# Reshaping a minibinder for hypoxanthine phosphoribosyltransferase

The target is hypoxanthine phosphoribosyltransferase from Gammaproteobacteria, an enzyme of purine salvage. The site is made mostly of loops that mix hydrophobic side chains, charges and exposed backbone, with part of a helix alongside.

Target sequence: MHKVFISADTLLTASFRLAIQVHASGYLPDLILGVWRDGSPIAIAIHEYFAFRGHNCEHFPVRVSSYTGIGAQADRITIHGLSWLLPQLADTQRLLVVDDVLDTGRSLDALLNALRSVPGTRDIRIACPWYKPAHNRARILPDYYLHETADWLVFPHELAGLSTDEIRAGKGALGALLLNSPRFDREP

Starting binder, 68 residues: MEEGLSPLERRRRRFEEKLKQHPEVQRLIALAQDPEGEIAFYVLLPLLSQEDKELYIEHRQLDYEEQQ

Folding the sequences together gives this model.
Amino acid sequence: MHKVFISADTLLTASFRLAIQVHASGYLPDLILGVWRDGSPIAIAIHEYFAFRGHNCEHFPVRVSSYTGIGAQADRITIHGLSWLLPQLADTQRLLVVDDVLDTGRSLDALLNALRSVPGTRDIRIACPWYKPAHNRARILPDYYLHETADWLVFPHELAGLSTDEIRAGKGALGALLLNSPRFDREP
Amino acid sequence: MEEGLSPLERRRRRFEEKLKQHPEVQRLIALAQDPEGEIAFYVLLPLLSQEDKELYIEHRQLDYEEQQ
Repeated sequence: MHKVFISADTLLTASFRLAIQVHASGYLPDLILGVWRDGSPIAIAIHEYFAFRGHNCEHFPVRVSSYTGIGAQADRITIHGLSWLLPQLADTQRLLVVDDVLDTGRSLDALLNALRSVPGTRDIRIACPWYKPAHNRARILPDYYLHETADWLVFPHELAGLSTDEIRAGKGALGALLLNSPRFDREP
Repeated sequence: MEEGLSPLERRRRRFEEKLKQHPEVQRLIALAQDPEGEIAFYVLLPLLSQEDKELYIEHRQLDYEEQQ
């Protein structure tokens, strides 16, 4: 198996270790943004950590998606959640963007460009537990990370694209739970 | 000039020459290799200029490509 499976316990532990790293650096965020989908559980844990240590701040998920242009139209990037986010930025000096892995960096780069286009001076920092330096195509370096890797990561909630054998071998005790679950008949 | 060097070897050479003028990146590389450097590493890393961050990215990419 060439995929590395990350357990739920490993992910949660990594999330808290990442939060401690941010805190130890002296950075107290005013707003924590989780990059939906897979950055959100990590951002939740980081927010819980700061609350536990007496630092309450805002938190919110954002989603970055892209549409391929048709004909002469260029591709475009859409950031979902901006209507809530933009008013908050007026009161935000320290913005922590949280994702699960920095891979190519394309979606994160688009988000950062949008955030930096809003008037005002902000210390925007990036936290992700995994970083893939060899895959990085953006000029983005995560400010906080725990692990460098070149491996294909399978996070605990990810099932799509896995074979039955991969789920059985890689999901631990959850493999039997998932593979014994009901199947649906497909409609014509 | 640098005849006989592969493209990757030329990239390494250019990186090493540029690195001489970037003391904060030199320090970050040293901290990454220090078993006791973890806290200092992530205190320094967020404070790097964009140019320094891009040079550190190049450092890591060179290491990965040279392992192949």

The binder's third helix lies against target residues Q21, S25, R125, L141, D143 and Y144. Its fourth helix follows the target's loops from P133 to A150.

All structures and binding outcomes here are computational estimates, and none has been measured. Each design makes one or two script-chosen replacements in the baseline, the best design so far, and is compared with it.

## 1. F41→Y and E54→Q

Predicted affinity after F41→Y and E54→Q is sharply reduced. In the baseline, binder F41 only grazes target Y145, while binder E54 rests against target R139 and forms a salt bridge with it. The new design cannot be placed reliably on the target. Glutamine lacks the charge for that bridge, but the hydroxyl added at position 41 could also be responsible. Neither replacement is kept.

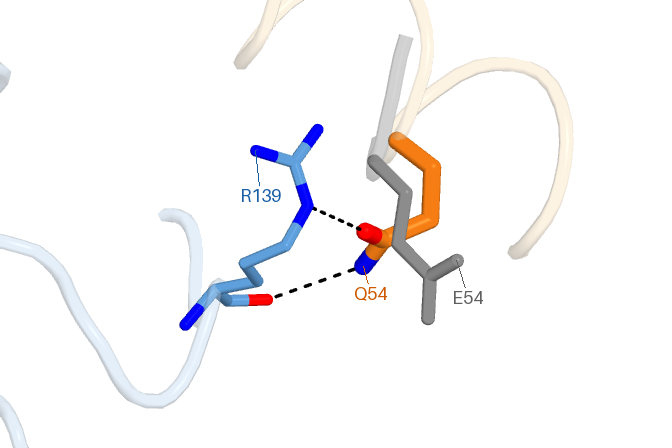
E54→Q beside target R139, with the old side chain in gray, the new one in orange and the target in blue. Throughout, dashed lines are the polar contacts of just the one model drawn; a bond that most other predictions lack is treated as absent in the text.

## 2. E3→P and Q50→R

With E3→P and Q50→R, the binder's predicted affinity stays about where it was. Binder position 3, in a loop, has no lasting contact either way. Binder Q50 hydrogen-bonds to the backbone of target R139, whereas R50 finds no regular partner, and binder E54 also stops packing against R139. Those contacts appear dispensable here. The baseline stands.

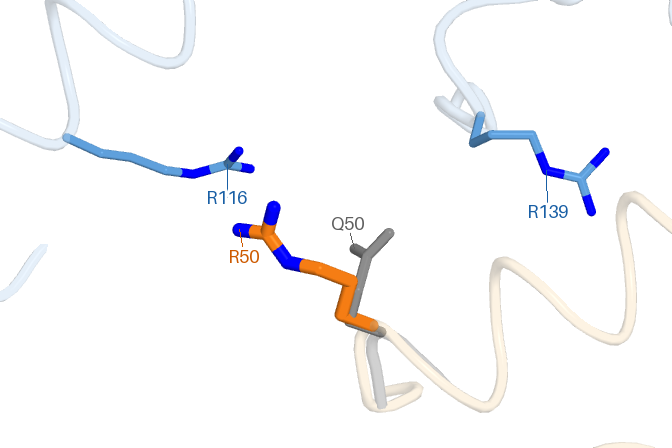
Q50→R with target R116 and R139.

## 3. Q61→P

Once Q61→P is made, the binder is expected to grip the target far more loosely than the baseline does. Binder Q61 hydrogen-bonds to the backbone of target P133 and N136. Proline cannot make those bonds and tends to disrupt helices, either of which may explain why no dependable complex emerges. Glutamine stays.

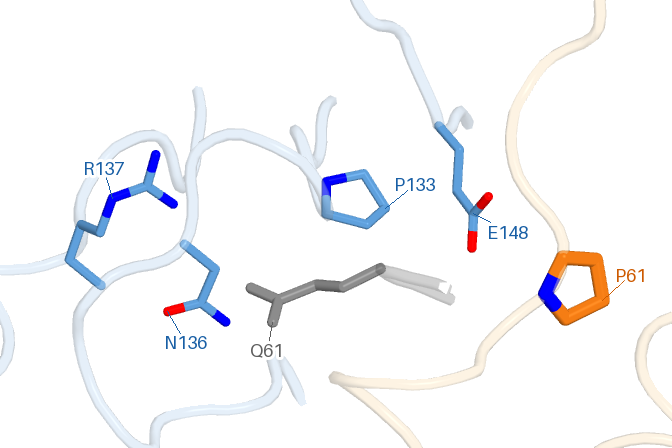
Q61→P laid onto the baseline's pose, near target P133, N136, R137 and E148.

## 4. Y42→M

Computed affinity after Y42→M is essentially unchanged. Binder Y42 lies against target Q21 and Y144. Methionine keeps only the Q21 contact, and binder V43 comes away from target S25. An aromatic ring seems unnecessary at this position, but without a gain the replacement is not carried forward.

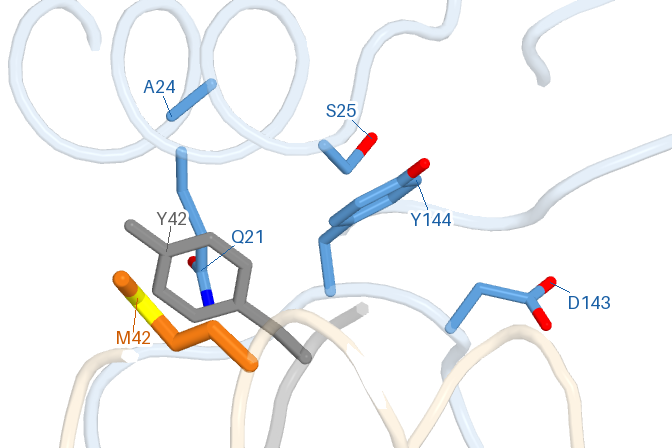
Y42→M among target Q21, A24, S25, D143 and Y144.

## 5. Y64→E

With Y64→E, modelled affinity falls steeply. Binder Y64, late in the fourth helix, covers target P133, A134 and A150, small nonpolar residues that suit a broad ring. Glutamate leaves no trustworthy binding arrangement, probably because it removes that cover and brings a negative charge near target E148. Tyrosine is retained.

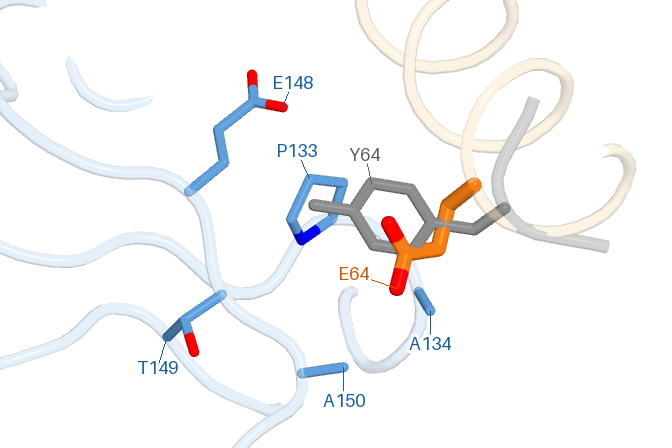
Y64→E with target P133, A134, E148, T149 and A150.

## 6. I57→S

Once I57→S is made, the binder is predicted to hold the target much more loosely than the baseline does. Binder I57 nestles against target R139, I140 and L141. Serine gives up this packing and merely brushes target Y131 and N136. A small polar side chain is apparently a poor match for this largely hydrophobic stretch, so isoleucine stays.

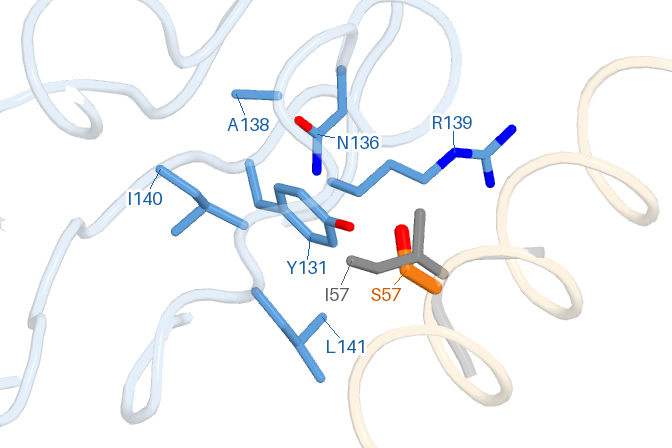
I57→S amid target Y131, N136, R139, I140 and L141.

## 7. F41→Y and E54→H

Predicted affinity after F41→Y and E54→H is greatly reduced. No clear bound position survives. Histidine, usually neutral, is a doubtful substitute in binder E54's salt bridge to target R139. However, this design shares F41→Y with design 1, so the tyrosine could account for both losses. The pair is discarded.

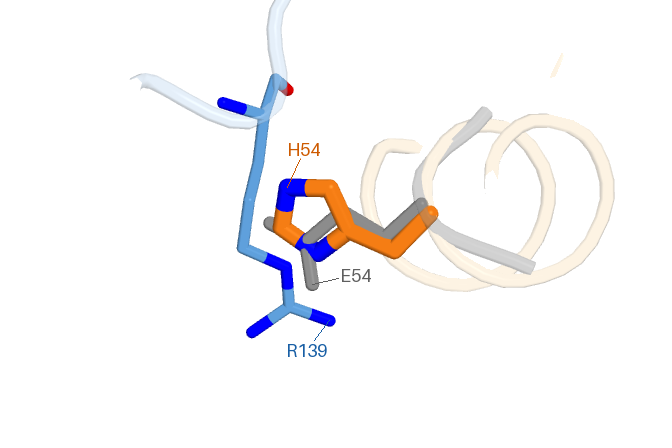
E54→H next to target R139.

## 8. R60→P

With R60→P, the binder's computed affinity drops sharply. Binder R60 leans on target P133 and E148 and forms a salt bridge with the latter. The proline design has no reliable placement. It loses a long, positive side chain and may also distort the fourth helix, effects that cannot be separated here. Arginine remains.

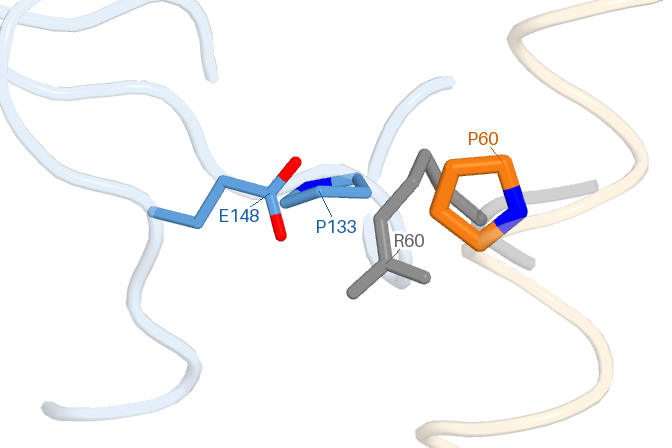
R60→P superimposed on the baseline's pose, with target P133 and E148.

## 9. Q61→N

Once Q61→N is made, the modelled grip is far looser than the baseline's. Asparagine keeps the amide of binder Q61 but is one carbon shorter, and even this modest change leaves the binding geometry uncertain. The amide may no longer reach the backbone of target P133 and N136, and asparagine is also less comfortable in a helix. The replacement is dropped.

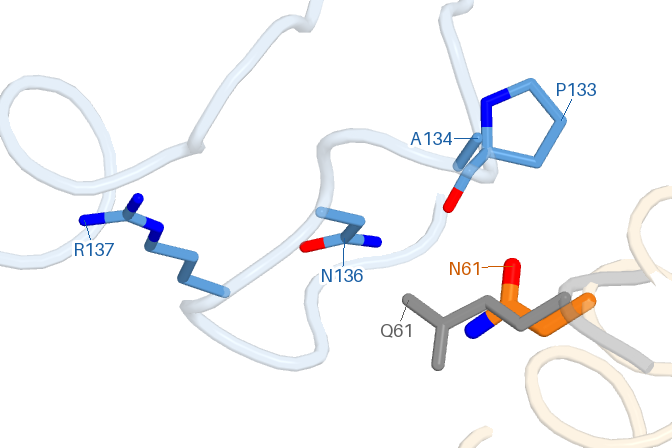
Q61→N alongside target P133, A134, N136 and R137.

## 10. F41→N and Y42→R

Expected affinity after F41→N and Y42→R is heavily reduced. In the baseline, binder F41 skims target Y145 and binder Y42 meets target Q21 and Y144. With strongly polar side chains in place of both rings, no convincing complex forms. Lost hydrophobic surface on the third helix is a plausible cause, though neither replacement can be singled out. The baseline is unchanged.

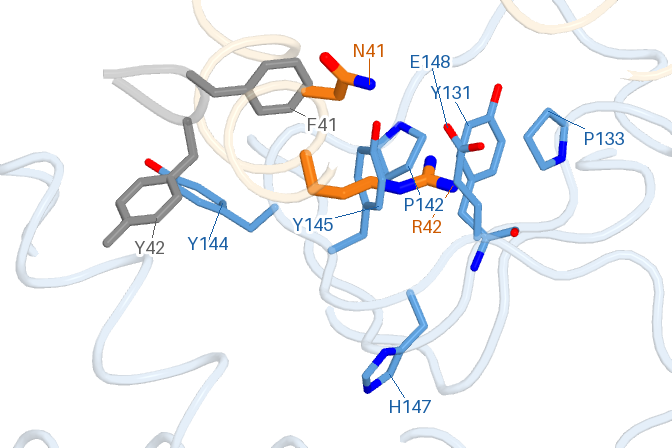
F41→N and Y42→R laid onto the baseline's pose, near target residues including P142, Y144 and Y145.

## 11. E38→K

With E38→K, the binder's predicted affinity rises. Binder position 38, in the third helix, makes only glancing contact with target Q21 both before and after, so its contacts do not explain the gain. Reversing the charge might improve longer-range electrostatics or interactions within the binder, but that is conjecture. This design becomes the baseline.

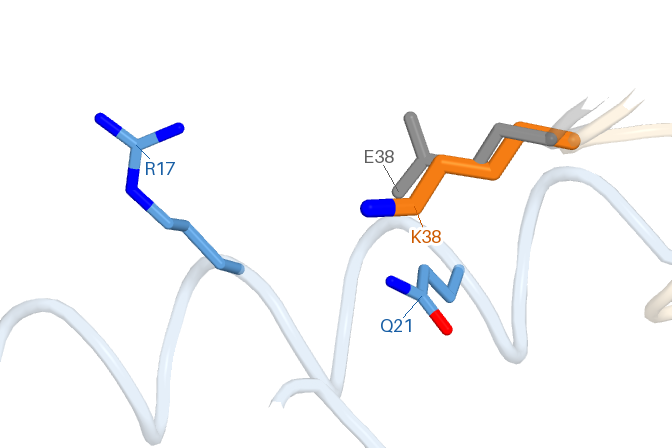
E38→K with target R17 and Q21.

## 12. P46→N and I57→F

Once P46→N and I57→F are made, the binder is expected to grip much more loosely than the new baseline does. Binder P46 sits against target R125 and D143, and binder I57 against target R139, I140 and L141. The altered design finds no dependable fit. Phenylalanine may be too bulky, or asparagine may upset the packing and shape that proline provides. Neither is adopted.

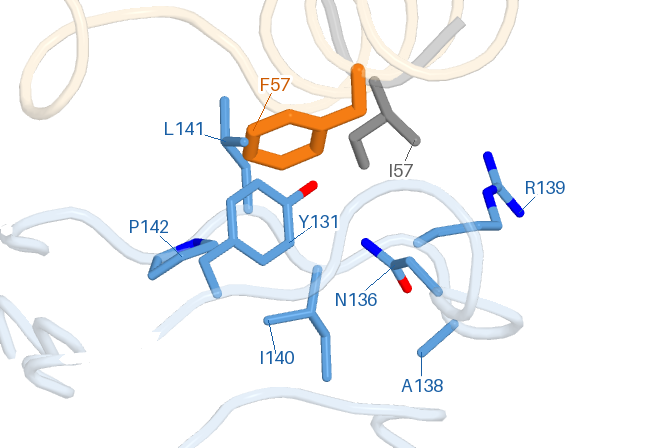
I57→F overlaid on the baseline's pose, among target Y131, N136, R139, I140 and L141.

## 13. F41→I and E54→M

Computed affinity after F41→I and E54→M is greatly reduced. The bound arrangement is again unresolved. Methionine cannot pair with the charge of target R139, while binder F41, despite its faint contact with target Y145, might support the binder's own fold. As in designs 1 and 7, the two positions change together and the cause stays ambiguous. Both replacements are dropped.

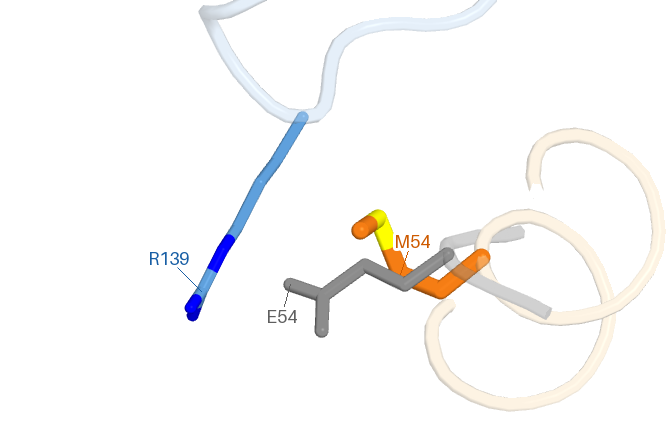
E54→M beside target R139.

## 14. Y64→E in the K38 background

With Y64→E, now made in the baseline carrying K38, predicted affinity falls steeply again. Here binder Y64 hydrogen-bonds to target E148 as well as covering target P133, A134 and A150. Glutamate yields no credible placement, reinforcing the inference that this patch suits a ring better than an acid. The baseline stands.

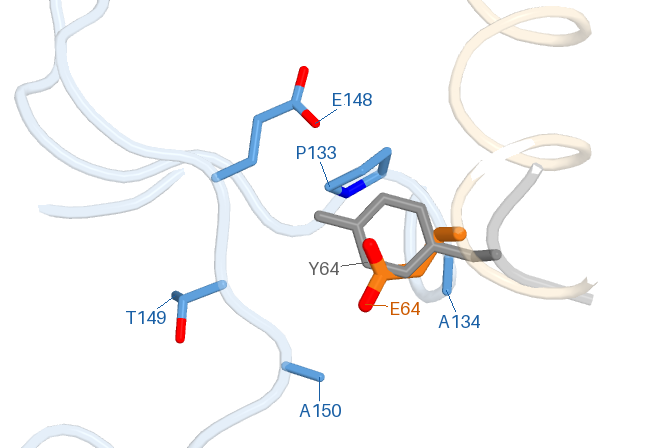
Y64→E near target P133, A134, E148, T149 and A150.

## 15. Y42→I and Y64→W

Once Y42→I and Y64→W are made, the binder is predicted to grip the target more tightly than the baseline does. In that baseline, binder Y42 contacts target Q21, Y144 and Y145 and hydrogen-bonds to the Y145 backbone. Isoleucine lets go of Y145, keeps Q21 and Y144, and adds target S25.

Binder W64 preserves tyrosine's packing with target P133 and A150 and its hydrogen bond to target E148. It leaves target A134 and spreads across E148 and T149. Elsewhere, binder P46 gains contact with target Y144, while binder R60 stops packing against target E148 but keeps the salt bridge.

Tryptophan offers a larger ring that still donates a hydrogen bond, and compact isoleucine may let the third helix settle better. Either or both could supply the gain, and both join K38 in the new baseline.

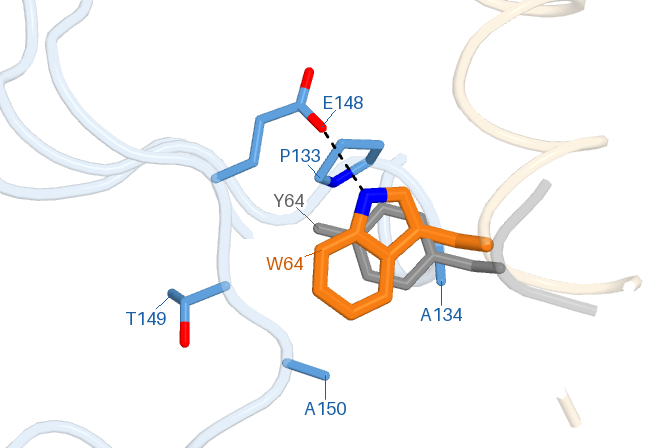
Y64→W with target P133, A134, E148, T149 and A150.

## 16. L48→E and K53→Q

Modelled affinity after L48→E and K53→Q is sharply reduced. Binder L48, in a loop, lightly touches target L141, while binder K53 presses against L141 and forms a salt bridge with target D143. The new design cannot be positioned with confidence. Removing a positive charge and adding a negative one plausibly clashes with this hydrophobic and acidic patch, though each replacement's share is unknown. Neither is kept.

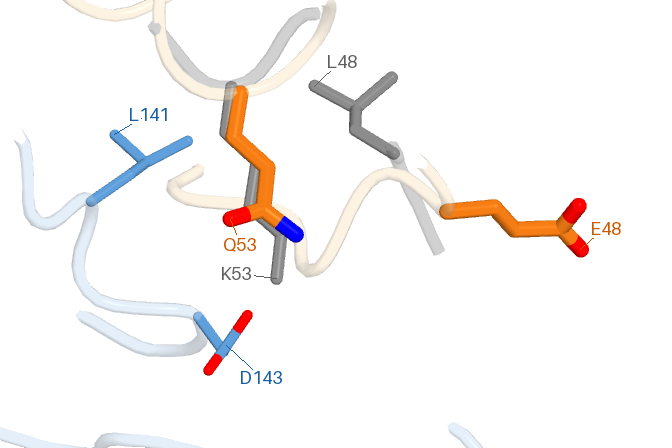
L48→E and K53→Q laid onto the baseline's pose, with target L141 and D143.

## 17. K53→P and E58→D

With K53→P and E58→D, expected affinity falls a long way. No reliable complex remains. Proline removes binder K53's means of pairing with target D143 and may strain the fourth helix. Binder E58 has no persistent target contact, but aspartate favors helices less than glutamate does and could contribute too. The baseline is retained.

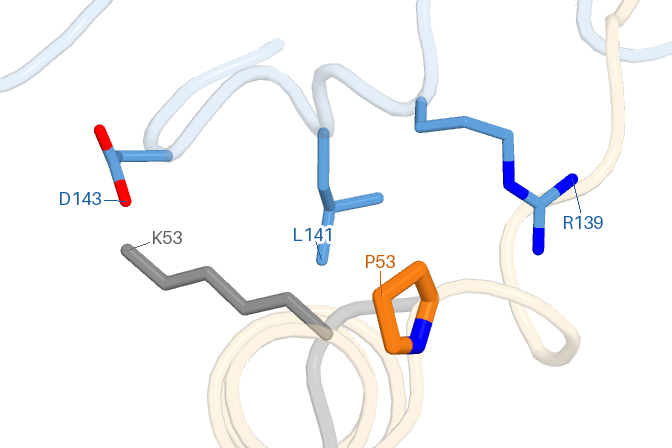
K53→P superimposed on the baseline's pose, near target R139, L141 and D143.

## 18. I57→N and Q61→M

Once I57→N and Q61→M are made, the predicted grip is looser than the baseline's. Binder N57 keeps contact with target L141 and hydrogen-bonds to target Y131, but loses isoleucine's packing with target R139 and I140. Binder M61 rests on target P133 without glutamine's backbone hydrogen bonds. Binder Q50 also loses its hydrogen bond to target R139, and binder E54 its packing there.

The new contacts seem not to repay the lost ones, and the pair is dropped. A complex is still predicted, though, so Q61's hydrogen bonds are not indispensable in this background.

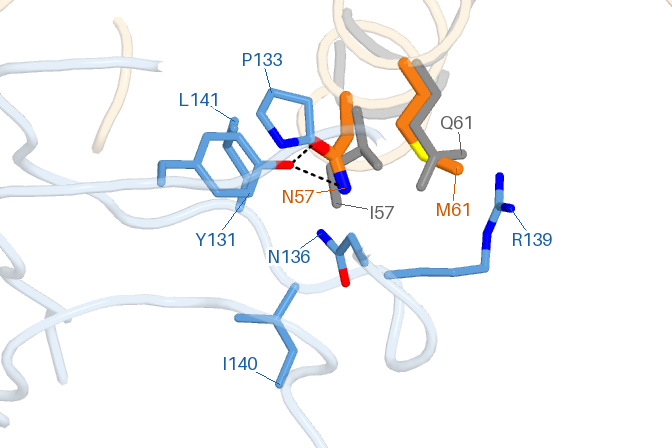
I57→N and Q61→M among target Y131, P133, N136, R139, I140 and L141.

## The resulting binder

The best design overall is design 15, carrying E38→K, Y42→I and Y64→W. Its predicted binding is far better than the starting design's, and its interface is modelled with confidence.

Final sequence: MEEGLSPLERRRRRFEEKLKQHPEVQRLIALAQDPEGKIAFIVLLPLLSQEDKELYIEHRQLDWEEQQ

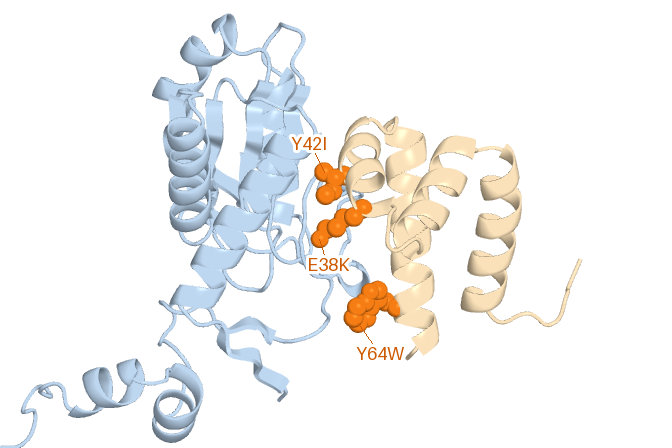
The whole final complex, with the target in pale blue, the binder in pale orange and side chains that differ from the start as orange spheres.

## What this target wants from a binder

The predictions favor hydrophobic packing around target L141, supplied by binder L45, Y56, I57 and the long side chain of K53. Isoleucine is the best residue tried at position 57, where serine alone is very costly. Around this center, they favor positive side chains at binder positions 53 and 60, facing target D143 and E148, and glutamine at 61 to reach the backbone of target P133 and N136.

At binder position 64 they favor a broad aromatic ring that covers target P133 and A150 and can donate a hydrogen bond to target E148. Binder position 42 accepts several largely hydrophobic side chains, with isoleucine doing best in combination with W64. Lysine is preferred to glutamate at 38, for unclear reasons.

The predictions disfavor proline in the fourth helix, glutamate at 64, small polar residues at 57 and a shorter amide at 61. Binder F41, P46, L48 and E54 are prudent to keep, since every design that changes them fares much worse, although none is tested alone.